# Design review: a minibinder for C-type lectin domain family 2 member F-like

The target was C-type lectin domain family 2 member F-like, from Boreoeutheria.

Target sequence, possibly a single domain: MLVIGLSVALLVTELVTENRMYPSYPGNWVGLGNKCFYFSEDTSNWTFSQTFCASLEASLAQFASMEELKFLLRYKGSSDHWVGLNRESPHHTWKWADNNEYNASFTIRGSGECAYLIENGISSAGIYKKMKWICSKPCSYIQKCKIT

Starting minibinder: DDDGVKVSLQGPMPNDDGDLLLPLKLTIDDDEYWLRAKIKKEGDKIAEIKILILKEEDGKVKVKEMTLEEFEKEFKDVEAVMEIIAEEAIKFLQ

Co-folded model of the target and the binder:
């Protein structure tokens, strides 16, 4: 009971200061264009990370442009983060974790089955390595504007 | 905080159906659980609250969906979780 009042007051203060009627979710979600991204604070393997993203009706992060990739690389900071590219072996092509077609040609280093973001690019590792992760989901401009 | 129980709310997010998704991290002693509460409203009332529990064991992910009542029966000393869910449900109705 005591904790409820303080958390609500902080959230309302943040929403009022933005000058727009759209959602500003506390914690780990941020928007870019028509996508919302969640940056985990904990670490896990790739499979758990994808399952976690699915539980939020999202997937491990998808990005289709250099603008999106640069945003993720900058926003993640210094920690490595799983993203939603995987392959069955080094001889197979990359695919998104939610089975969307991979149409980009970003360089992915290494011989692993699962992709992750490093300080200035994309590398790969085995599915069991533990690191932070990024989820993505489409989000509409109207959803961003409908909070009061 | 309880000595053996810690809970934190992560970024709440509406879904495309207008439900509210609440990710919570729950730690009981040395065991960590991720919870997603999904809160559905109909008009001015809460119609349903479902809990999805994720736990990593031996490199595998265990996933279990349950009602709020089932969650209270299976997990002891989760009053802080219930308070957070109730608070967010009240805000969702406003």

All structures and binding outcomes here were computed, and none was measured experimentally.

## Round 1: P12Y

Binder Pro12, on the first strand, rested against target loop residue Pro26 and was swapped for tyrosine. Computed binding fell sharply, and the variant could not be placed reliably on the target. In this sequence, proline's rigid ring may have helped shape the strand, though no contact confirmed that.

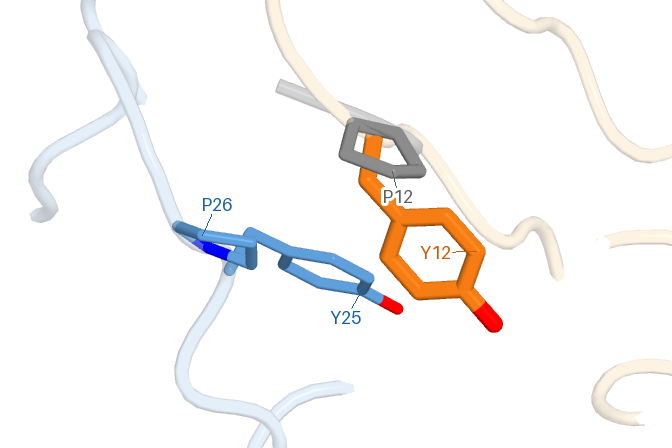
P12Y near target Tyr25 and Pro26, with the old side chain in gray, the new one in orange and target residues in blue. Only one of the repeated predictions is pictured each time, with dashes for its possible hydrogen bonds; the text counts only contacts that most of the models share.

## Round 2: M13L

Leucine replaced binder Met13, a first-strand residue lying against target Cys36 and Lys137. The predicted loss was large, with no trustworthy binding arrangement. Both side chains are hydrophobic, so shape was the likelier issue: shorter, branched leucine may not have reached where flexible methionine did.

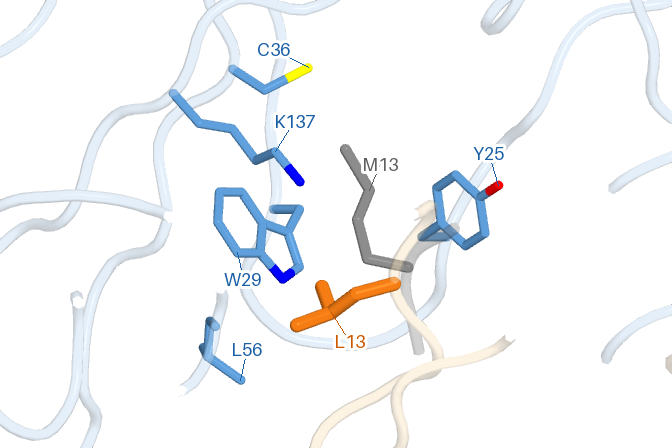
M13L with target Tyr25, Trp29, Cys36, Leu56 and Lys137.

## Round 3: P12M

Binder Pro12, the neighbor of target Pro26, became methionine. This variant came out far behind in the prediction, and its position on the target was uncertain. With two different replacements faring alike, the starting design seemed to depend on the proline itself.

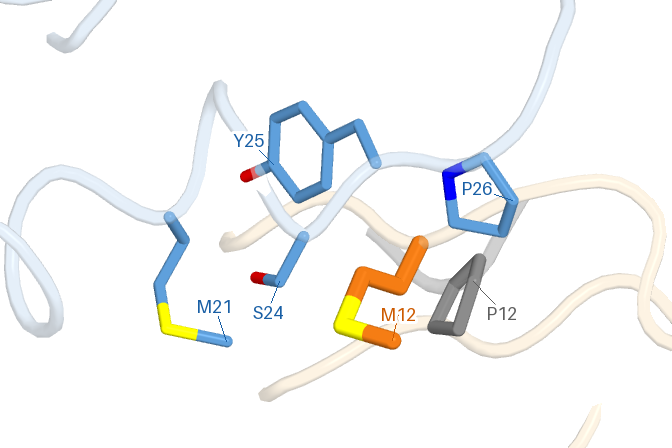
P12M with target Met21, Ser24, Tyr25 and Pro26.

## Round 4: N15D and L52I

On the binder's first strand, Asn15 hydrogen-bonded to and lay against target Glu57; on the fourth, Leu52 touched target Ser55. They became aspartate and isoleucine. The pair was expected to be a much weaker binder and yielded no dependable model of the complex. Aspartate may have been repelled by Glu57, since it traded a hydrogen-bond donor for a negative charge, but neither swap was tested alone.

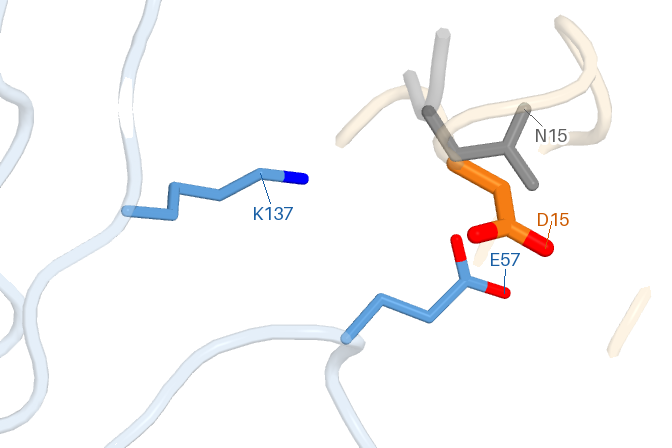
N15D with target Glu57 and Lys137.

## Round 5: P23M

Binder Pro23, on the second strand, contacted target helix residue Leu56 and was changed to methionine. Computed binding went up substantially, and this design became the parent sequence for further swaps.

Met23 kept the Leu56 contact and also reached target Phe52. As the binder shifted, its Gln10 gained a hydrogen bond to target Tyr38 and its Arg36 settled against target Ser55, while its Leu54 left Phe52. The longer nonpolar side chain probably covered the helix's hydrophobic face better. Removing proline may also have regularized the strand by restoring a backbone NH.

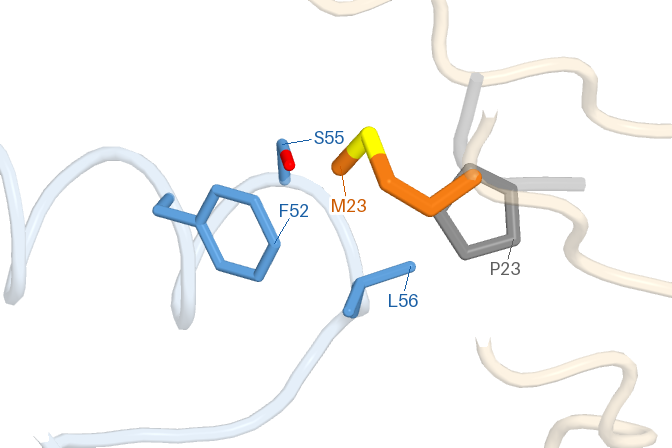
P23M with target Phe52, Ser55 and Leu56.

## Round 6: G11T

Threonine replaced binder Gly11, which made a backbone hydrogen bond with target Trp29 from the first strand. Computed binding stayed about level, so the parent sequence was kept. The binder moved, and Thr11 instead lay against target Gly27 and hydrogen-bonded to its backbone. One polar link had apparently been traded for another of similar value.

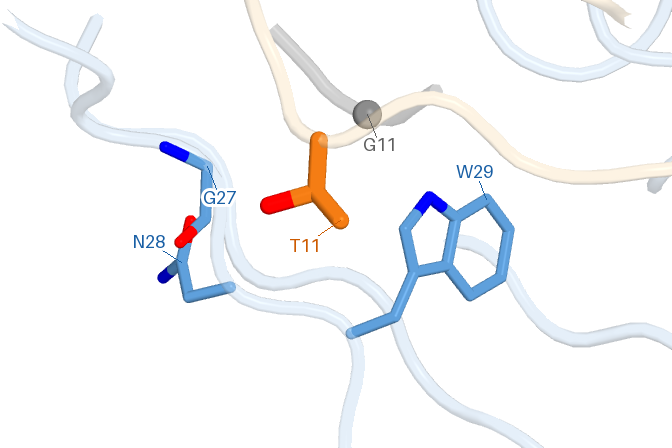
G11T with target Gly27, Asn28 and Trp29.

## Round 7: E83K

Binder Glu83, in the second helix, had no consistent target contact and was switched to lysine. The prediction showed neither a real gain nor a loss, and the swap was left out. Although the binder shifted, Lys83 also found no steady partner, which probably explained why reversing the charge mattered so little.

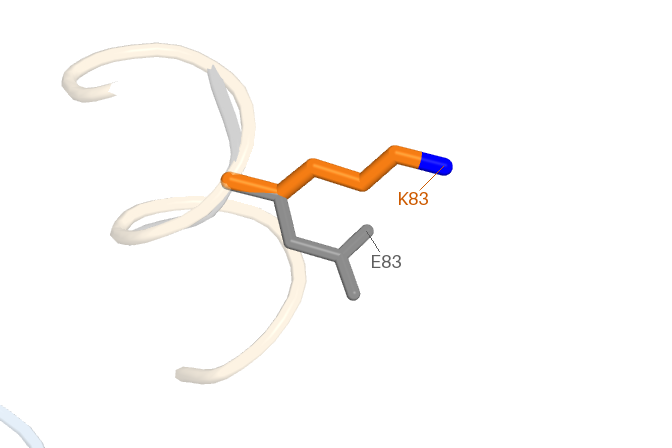
E83K, with no target residue near enough to draw.

## Round 8: E56I and V61Q

Binder Glu56, on the fourth strand, hydrogen-bonded to target Ser44 and Asn45, formed a salt bridge with Lys130 and leaned on Phe48. Binder Val61, on the fifth, sat against target Phe48 and Thr51. Changing them to isoleucine and glutamine brought a large predicted loss.

Ile56 retained only the Phe48 contact. Gln61 touched and hydrogen-bonded to Thr51 but left Phe48. The binder also shifted, losing the hydrogen bonds from its Gln10 to target Tyr38 and its Gly11 to target Trp29, along with its Lys25's packing against target Asp42. Removing the carboxylate's polar network was a plausible cause, but reduced nonpolar cover at position 61 could also have contributed.

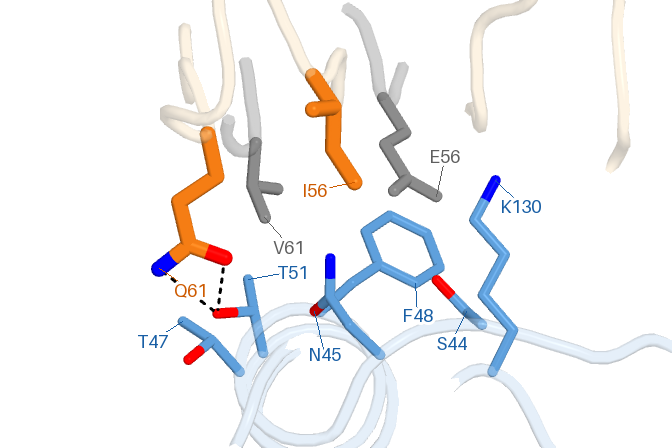
E56I and V61Q with target Ser44, Asn45, Thr47, Phe48, Thr51 and Lys130.

## Round 9: Q10I

Binder Gln10, a first-strand residue hydrogen-bonded to target Tyr38, became isoleucine. The variant came out roughly even in the prediction and was not adopted.

Ile10 nestled against target Tyr38 and Phe52. In the shifted complex, binder Leu54 regained Phe52, and binder Glu83 and Glu87 met target Leu11 and Leu15, respectively. Binder Gly11 lost its bond to target Trp29. The added packing may simply have offset the lost hydrogen bonds.

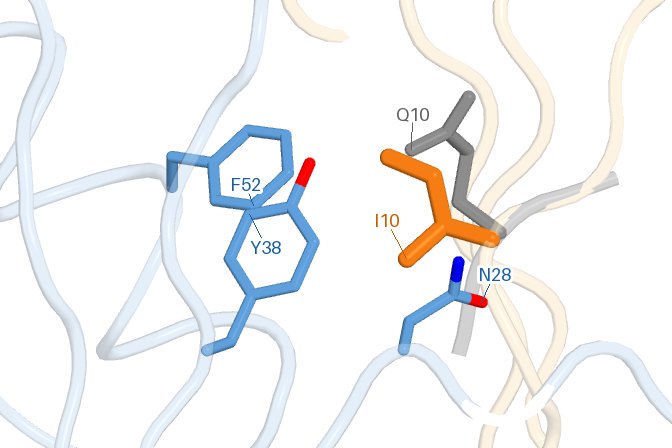
Q10I with target Asn28, Tyr38 and Phe52.

## Round 10: G11T and P12Y

Threonine and tyrosine replaced binder Gly11 and Pro12 together. In the parent sequence, Gly11 had its backbone hydrogen bond with target Trp29, while Pro12 only grazed target Tyr25. The result was a clear predicted gain, and it became the new parent sequence.

Thr11 hydrogen-bonded to Trp29 and rested on target Tyr38, while Tyr12 lay against target Pro26 and Gly27. Binder Gln10 gave up its hydrogen bond to Tyr38. A flat aromatic ring suits a proline-glycine surface, which may have helped.

Context evidently mattered. G11T alone had changed little on the same parent sequence, and P12Y had caused a large predicted loss in the starting design. Thr11, Met23 or both may have positioned the strand to accommodate tyrosine; these rounds could not distinguish the possibilities.

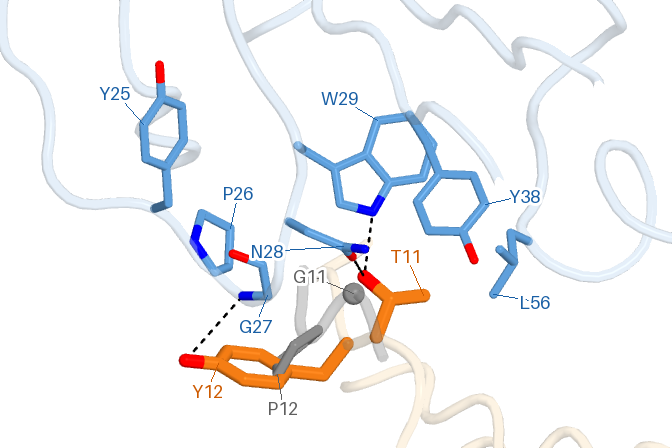
G11T and P12Y with target Tyr25, Pro26, Gly27, Asn28, Trp29, Tyr38 and Leu56.

## Round 11: K38R

Binder Lys38, on the third strand, formed a salt bridge with target Glu57 and was swapped for arginine. Computed binding hardly moved, and lysine stayed. Arg38 only brushed Glu57, while binder Met13 lost target Cys36 and binder Leu52 lost target Ser55. The retained positive charge may have sufficed, although the contacts did not explain why those losses cost so little.

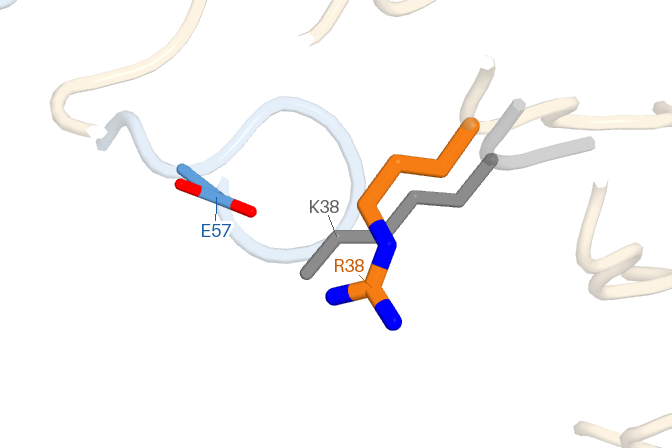
K38R with target Glu57.

## Round 12: E83K

Binder Glu83, still without a steady target partner, was changed to lysine in the updated parent sequence. The variant was expected to bind about as well and was set aside. Lys83 made no lasting contact, though binder Val61 picked up target Thr47. This helix position again appeared peripheral.

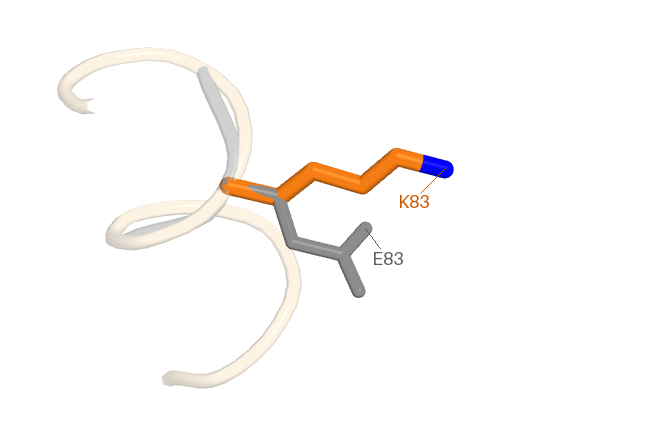
E83K, shown without any nearby target residue.

## Round 13: Q10I and E72L

Binder Gln10 now only skimmed target Asn28, Tyr38 and Asp42, and binder Glu72, in the first helix, had no regular target contact. They became isoleucine and leucine. The prediction was essentially a tie, leaving the parent sequence in place.

Ile10 lightly touched Asn28 and Tyr38, and Leu72 remained unengaged. The binder shifted, and its Tyr12 lost target Gly27. Neither new hydrophobic side chain seemed to find much surface to bury.

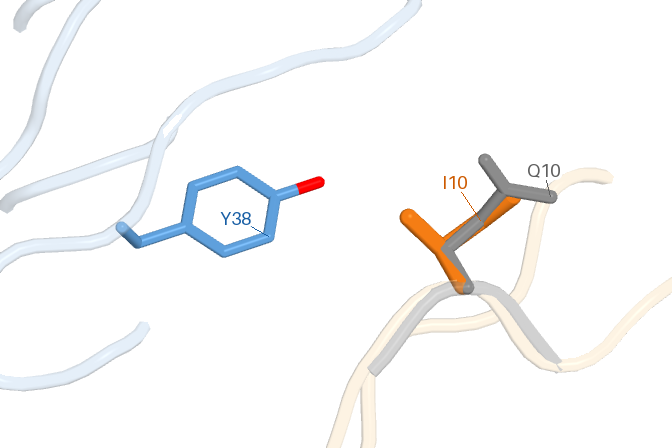
Q10I with target Tyr38.

## Round 14: L54M

Methionine replaced binder Leu54, which lay on the fourth strand against target Phe48, Thr51 and Ser55. No appreciable predicted gain or loss followed, so leucine remained. Met54 held Thr51 and Ser55 but not Phe48, and binder Val61 added target Thr47. This site apparently accepted either nonpolar shape.

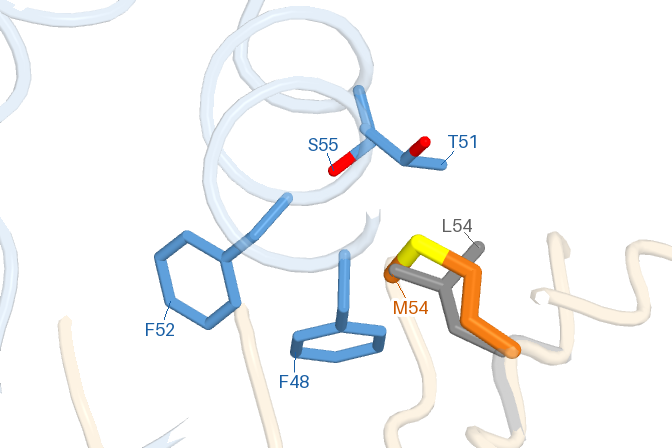
L54M with target Phe48, Thr51, Phe52 and Ser55.

## Round 15: Q10I

Binder Gln10, in glancing contact with target Asn28, Tyr38 and Asp42, was changed to isoleucine on its own. Computed binding was about unchanged, and the swap was not carried forward. Ile10 skimmed target Pro26 and Tyr38, and a shift brought binder Met13 against target Tyr25. Position 10 seemed to contribute little that depended on its polarity.

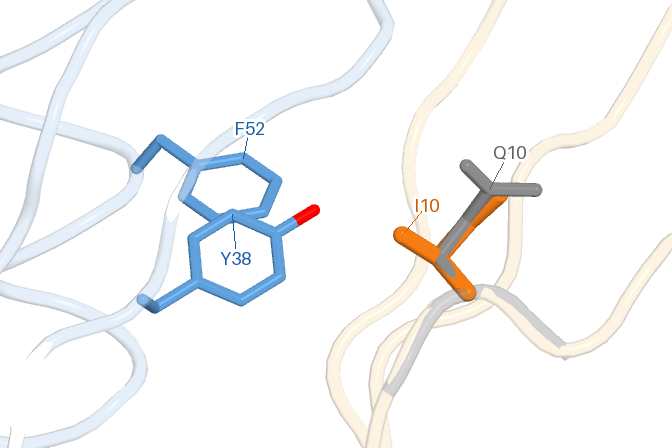
Q10I with target Tyr38 and Phe52.

## Round 16: W34Y

Binder Trp34, on the third strand, lay against target Asp42, Phe48 and Phe52 and became tyrosine. The variant came out level with the parent sequence in the prediction, and tryptophan was retained. Tyr34 kept both phenylalanine contacts and hydrogen-bonded to Asp42. The smaller ring probably preserved the essential aromatic packing, with its hydroxyl making up for lost bulk.

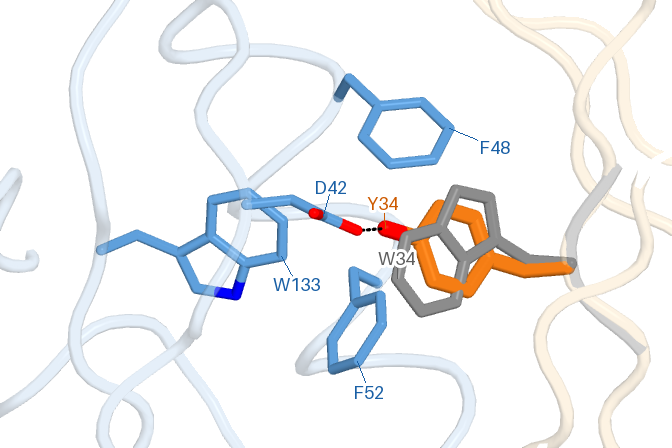
W34Y with target Asp42, Phe48, Phe52 and Trp133.

## The final design and what the target wants

The best design came from round 10 and carried G11T, P12Y and P23M. It was expected to be a much stronger binder than the start, with a confidently modelled interface.

Final sequence: DDDGVKVSLQTYMPNDDGDLLLMLKLTIDDDEYWLRAKIKKEGDKIAEIKILILKEEDGKVKVKEMTLEEFEKEFKDVEAVMEIIAEEAIKFLQ

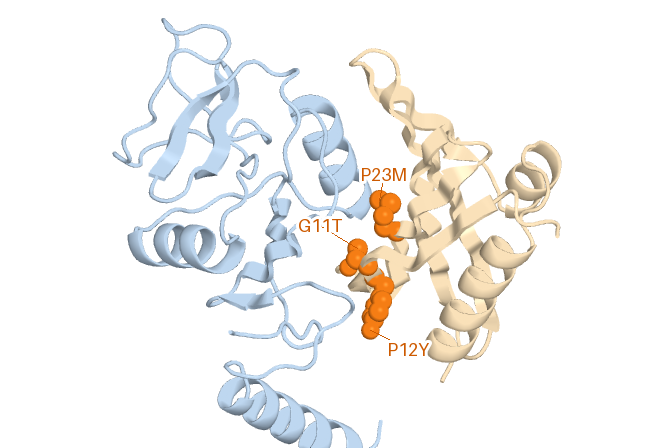
The final complex, with the target in pale blue, the binder in pale orange and the side chains changed from the start as orange spheres.

The predictions favored nonpolar cover over the target helix bearing Phe48, Thr51, Phe52, Ser55 and Leu56. Binder Met23, reaching Phe52 and Leu56, gave the clearest gain from a single swap. Around it, the models supported an aromatic residue at binder position 34 and leucine or methionine at 54, with binder Leu21, Leu52 and Val61 completing the patch.

On the binder's first strand, they favored Met13 against target Trp29, Cys36 and Lys137. They also favored binder Thr11 and Tyr12 as a pair, alongside Met23, to engage the target's Pro26 to Trp29 loop and Tyr38.

At the polar rim, the favored design kept binder Glu56 against target Ser44, Asn45 and Lys130, and binder Lys25 against target Asp42. Binder Arg36 bonded to the backbone of target Ser55. Target Glu57 was met by binder Asn15 and a positive side chain at 38.

The predictions argued against leucine at binder position 13, replacing Pro12 alone in the starting design, and the pairs N15D with L52I and E56I with V61Q. They offered little reward for the swaps tried at binder positions 10, 72 and 83.